# Editing a minibinder against a bacterial DUF4258 protein

A surface that mixes charged, aromatic and oily side chains poses an awkward chemical problem. A binder must cover the nonpolar patches without stripping water from polar groups it cannot pair. The site on this bacterial DUF4258 domain-containing protein was such a surface, spread over helix, strand and loop.

Target sequence: MKPTVDGERIRAAVRQGRLQWHQHALERCLERGISREEIVDVLVKGEIIEVYGQDKPYPSCLMLYVAREVLHVIAALDDDAGICHVITAYRPDLEHFEPGFRKRRK

Starting binder, 80 residues: MKLTESQKMRLRMLMLSPKREPGKLGPEMEAAIREGYAVLNSKDPERIRRALERLIEVLEAAGEENAAAMVRALLEEFEQ

All structures and binding changes here were predicted by a computational model, not observed in an experiment. Each mutant was built from, and compared with, the best design so far, called the incumbent.

## M to L at position 9, R to G at position 12

The first mutant, M to L at position 9 with R to G at position 12, was predicted to be deleterious. Both original residues lay in the binder's first helix and packed against target P57. The mutant could not be placed reliably on the target. Glycine removes a side chain and tends to destabilize helices, but this pairing could not separate the edits. Neither was kept.

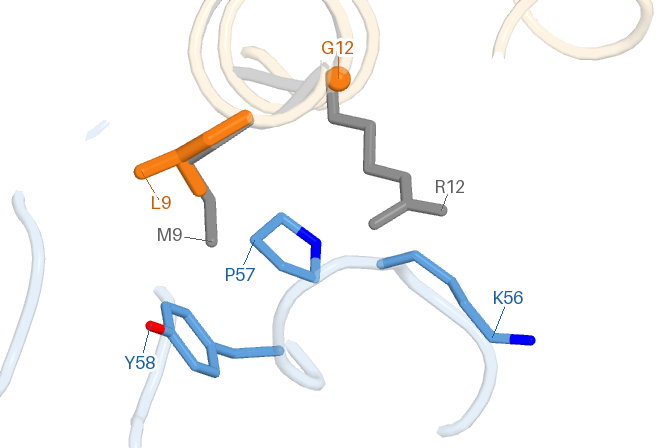
M9L and R12G laid onto the earlier pose near target K56, P57 and Y58, with old side chains gray, new ones orange and target residues blue. Only one of the repeated predictions is pictured each time, with dashes for its possible hydrogen bonds; some don't hold up in repeat predictions, and the text doesn't count them.

## L to K at position 16, N to E at position 66

Combining L to K at position 16 with N to E at position 66 was predicted to be deleterious. Binder L16, in the first helix, had rested on target D55 and I87, while N66, in the fourth, had hydrogen-bonded to target E27 and E31. No dependable pose emerged. A charge beside isoleucine or an acid facing other acids could each have been costly, and the starting design stayed.

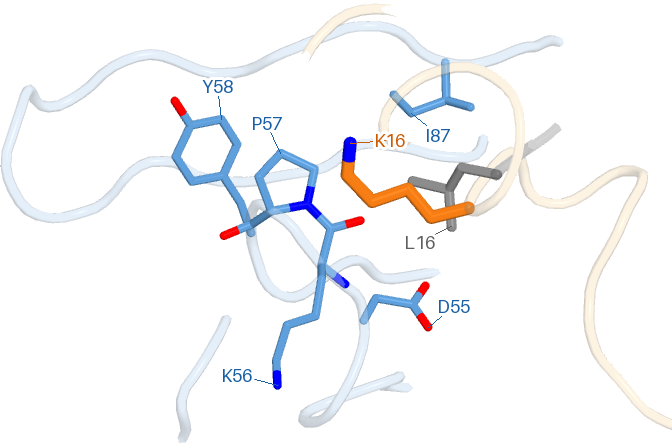
L16K laid onto the earlier pose near target D55, K56, P57, Y58 and I87.

## R to Y at position 20

R to Y at position 20 was predicted to be strongly deleterious. From the first helix, binder R20 had packed against target Y52 and I74 and formed a salt bridge with target D55. The mutant's placement was uncertain, but a rigid, neutral ring probably could not replace arginine's flexible stem and charged tip. The edit was discarded.

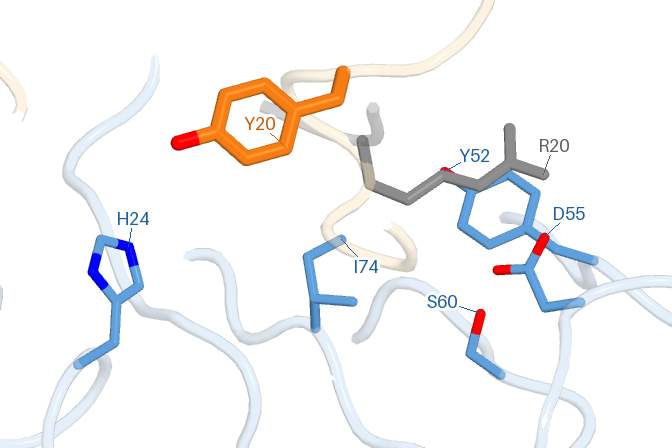
R20Y laid onto the earlier pose near target H24, Y52, D55, S60 and I74.

## E to Y at position 21

The mutant with E to Y at position 21 was predicted to be deleterious. Binder E21, in the loop after the first helix, had made a salt bridge with target R32, hydrogen-bonded to target T88 and touched target Y90. With tyrosine there was no trustworthy pose. The ring may have been too bulky, and the incumbent stood.

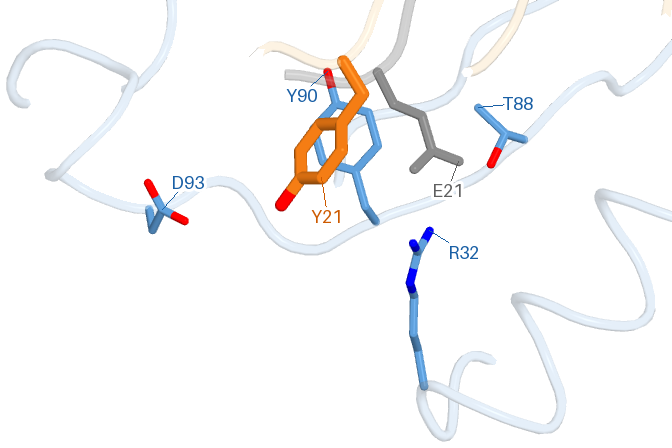
E21Y with target R32, T88, Y90 and D93.

## K to P at position 24

Changing K to P at position 24 was predicted to be beneficial. In the same loop, binder K24 had held a positive charge close to target R28 and R32. Proline only grazed target H96, so the gain plausibly came from relieving repulsion or stiffening the loop.

Contacts also shifted elsewhere. Binder E21 left target Y90 and hydrogen-bonded to target H24, while binder S17 lost its bond to that histidine. Binder M13 slipped off target H85, and binder E64 neared the like-charged target E27. This mutant became the incumbent.

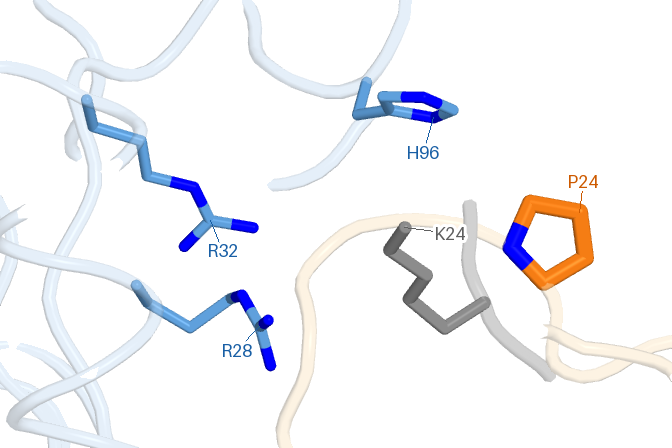
K24P with target R28, R32 and H96.

## E to D at position 21, P to G at position 22

Together, E to D at position 21 and P to G at position 22 were predicted to be strongly deleterious. Binder E21 had reached target H24, R32 and T88, and binder P22 had lain against target Y90. The model found no convincing arrangement for the mutant. Aspartate holds its charge nearer the backbone, while glycine gives up proline's packing and rigidity. Either might have mattered, and both were dropped.

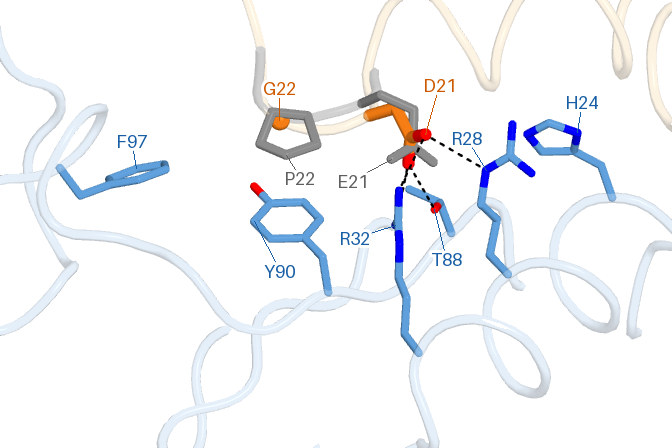
E21D and P22G with target H24, R28, R32, T88, Y90 and F97.

## R to H at position 20

R to H at position 20 was predicted to be deleterious. Histidine preserved the packing on target Y52 and I74, but the salt bridge to target D55 gave way to hydrogen bonds with target D55 and S60. Because histidine, like tyrosine, is mostly uncharged at neutral pH, both results suggested that arginine's charge and reach mattered. Binder R20 remained.

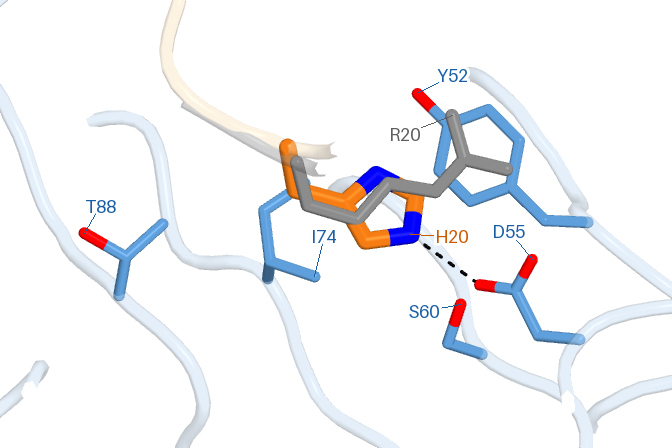
R20H with target Y52, D55, S60, I74 and T88.

## R to Q at position 12

The next edit, R to Q at position 12, was predicted to be beneficial. Both side chains packed against target K56 and P57, but glutamine did so without bringing a positive charge near the lysine, a possible reason for the gain. Binder M13 also regained target H85, and binder Y37, in the second helix, acquired a hydrogen bond to the backbone of target K56. Q12 was carried forward.

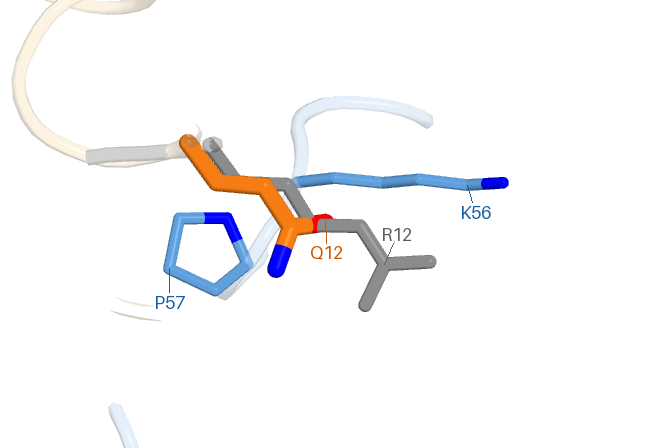
R12Q with target K56 and P57.

## M to L at position 9

On its own, M to L at position 9 was predicted to be beneficial. Leucine touched target P57 and Y58 just as methionine had, so the contacts did not explain the difference. A less flexible hydrophobic side chain may have cost less to hold in place. The result cast suspicion on glycine in the first mutant, although the background had since changed. L9 joined the incumbent.

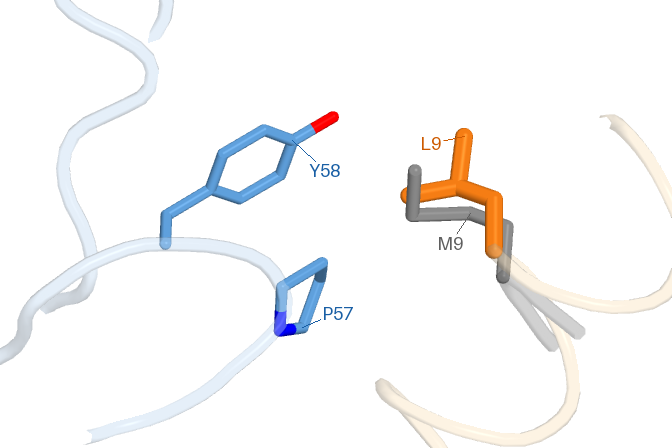
M9L with target P57 and Y58.

## M to N at position 13, Y to E at position 37

Pairing M to N at position 13 with Y to E at position 37 was predicted to be deleterious. Binder M13 had reached from the first helix across target H22, P57, Y58 and H85, whereas the shorter, polar asparagine kept only H22 and P57. Glutamate lost tyrosine's hold on target K56, and binder L9 parted from target Y58. Thinner packing was a plausible cause, and the pair was set aside.

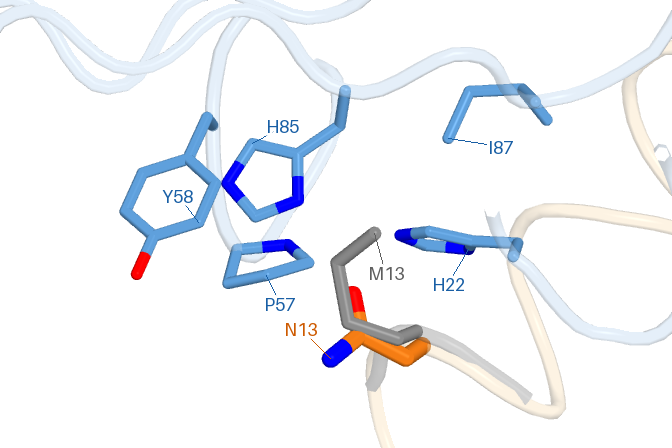
M13N with target H22, P57, Y58, H85 and I87.

## Y to S at position 37

Y to S at position 37 was predicted to be neutral. Serine made no lasting target contact, giving up both the packing on target K56 and the bond to its backbone. Those interactions therefore seemed dispensable, which made asparagine the likelier problem in the previous mutant, though glutamate's charge was never tested alone. The incumbent kept Y37.

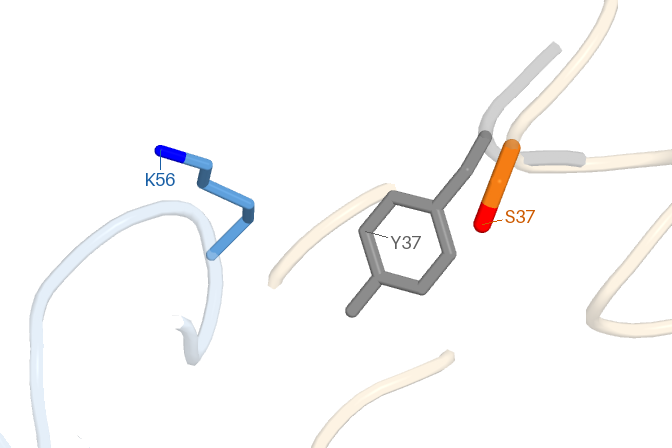
Y37S with target K56.

## L to W at position 9, P to N at position 24

A mutant carrying L to W at position 9 and P to N at position 24 was predicted to be strongly deleterious. Tryptophan stayed on target P57 but hydrogen-bonded to target Y58 instead of packing against it. Asparagine lost proline's light touch on target H96, and binder Y37 lost its bond to target K56. Extra bulk in the helix or a looser loop could have been responsible. Neither edit survived.

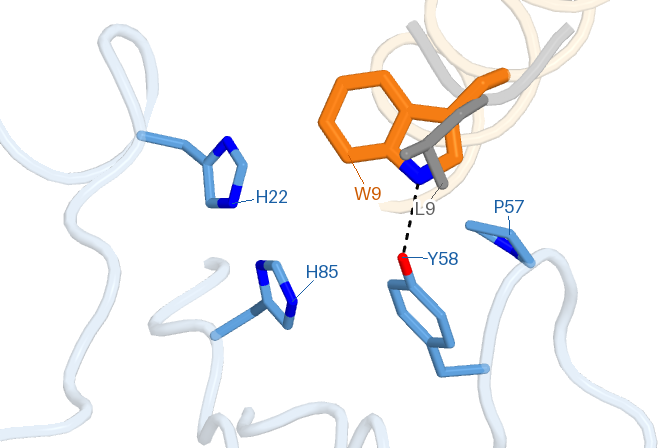
L9W with target H22, P57, Y58 and H85.

## L to P at position 9

Substituting L to P at position 9 was predicted to be neutral. Proline held target P57 but not Y58, and binder Y37's bond to target K56 disappeared. Meanwhile, binder M13 gained packing on target I87, perhaps compensating. Proline often disrupts helices, but may have been tolerated this close to the helix's start. L9 was retained.

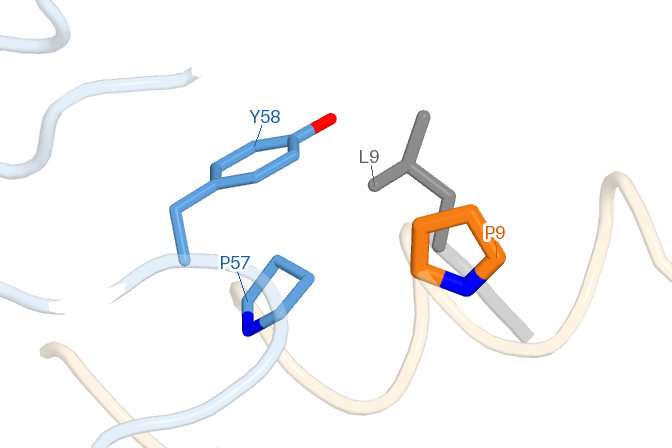
L9P with target P57 and Y58.

## L to Q at position 9, K to G at position 19

L to Q at position 9 with K to G at position 19 was predicted to be deleterious. Glutamine kept target P57 and traded packing on target Y58 for a hydrogen bond. Glycine removed the salt bridge from binder K19, in the first helix, to target D55, and binder Y37 again lost its bond to target K56. Since proline had shed the Y58 and K56 contacts harmlessly, the missing salt bridge or glutamine's polarity seemed likelier causes. The incumbent was unchanged.

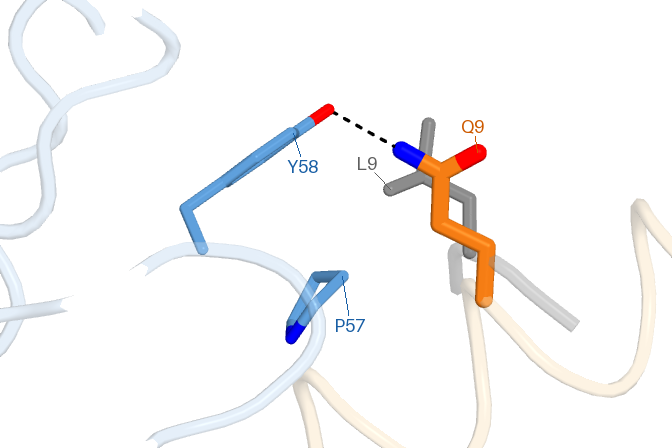
L9Q with target P57 and Y58.

## E to K at position 21

Reversing a charge, E to K at position 21, was predicted to be strongly deleterious. Binder E21 had packed on target R28, paired with target R32 and hydrogen-bonded to target H24 and T88. The mutant yielded no credible pose. Lysine would presumably have been repelled by the arginines, and it was not kept.

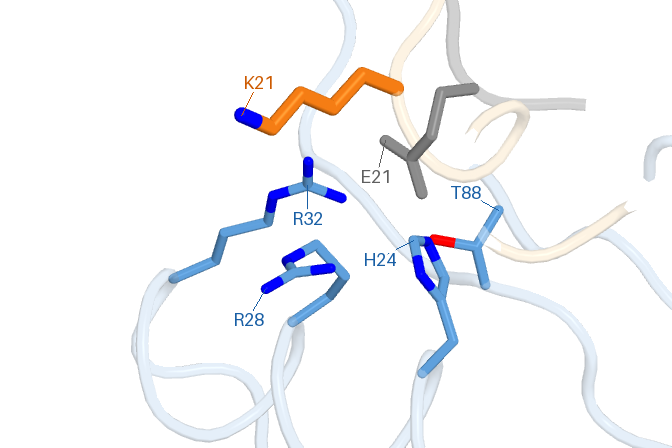
E21K laid onto the earlier pose near target H24, R28, R32 and T88.

## E to G at position 21, N to L at position 66

E to G at position 21 with N to L at position 66 was predicted to be beneficial. Glycine surrendered glutamate's salt bridge and hydrogen bonds, merely brushing target Y90 and R104. Leucine replaced asparagine's hydrogen bond to target E27 with broader packing across target Q23, H24 and E27.

Target H24 gained hydrogen bonds from binder S17 and the backbone of binder M13, along with packing from binder L14. Binder E64 also moved away from target E27. Glycine may have let the first helix settle, or leucine may have improved the fit, but neither was tested alone. Both were kept.

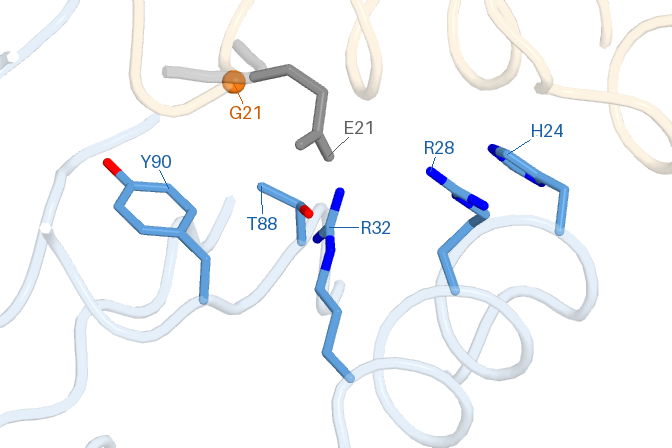
E21G with target H24, R28, R32, T88 and Y90.

## The final design

That last mutant was the best overall, with predicted binding far better than the start's and a confidently modelled interface. It carried L9, Q12, G21, P24 and L66.

Final sequence: MKLTESQKLRLQMLMLSPKRGPGPLGPEMEAAIREGYAVLNSKDPERIRRALERLIEVLEAAGEELAAAMVRALLEEFEQ

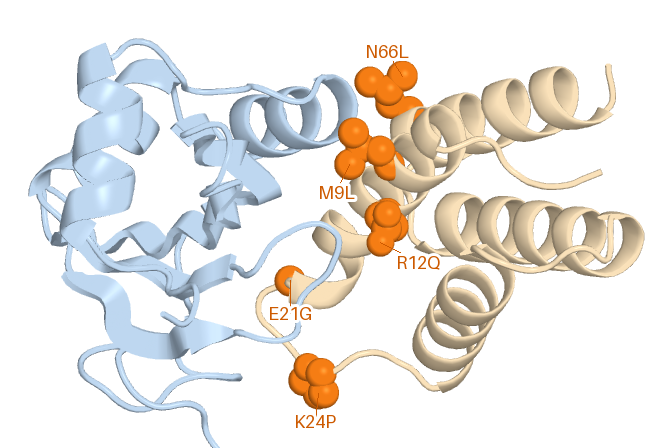
The final complex, with the target pale blue, the binder pale orange and side chains that differ from the start shown as orange spheres.

## What the predictions favored

The binder's first helix carried much of the modelled interface. The predictions favored arginine at position 20, spanning target Y52, I74 and D55, over either ring tried. Near target K56, P57 and Y58, they favored leucine at position 9, with proline tolerated, and uncharged glutamine at position 12. Hydrophobic binder M13 and L16, positive K19 and the loop's P22 looked worth preserving, although each was changed only alongside another edit. Binder position 37 appeared more forgiving.

Around target H24, the favored design offered hydrogen bonding from binder S17 and nonpolar packing from binder L14, L66, A67 and M70. In the loop, the predictions favored proline at binder position 24 and, together with L66, glycine at position 21, so the salt bridge there was not essential. They argued against a bulky ring at position 21 and against positive charge at either position, facing target R28 and R32.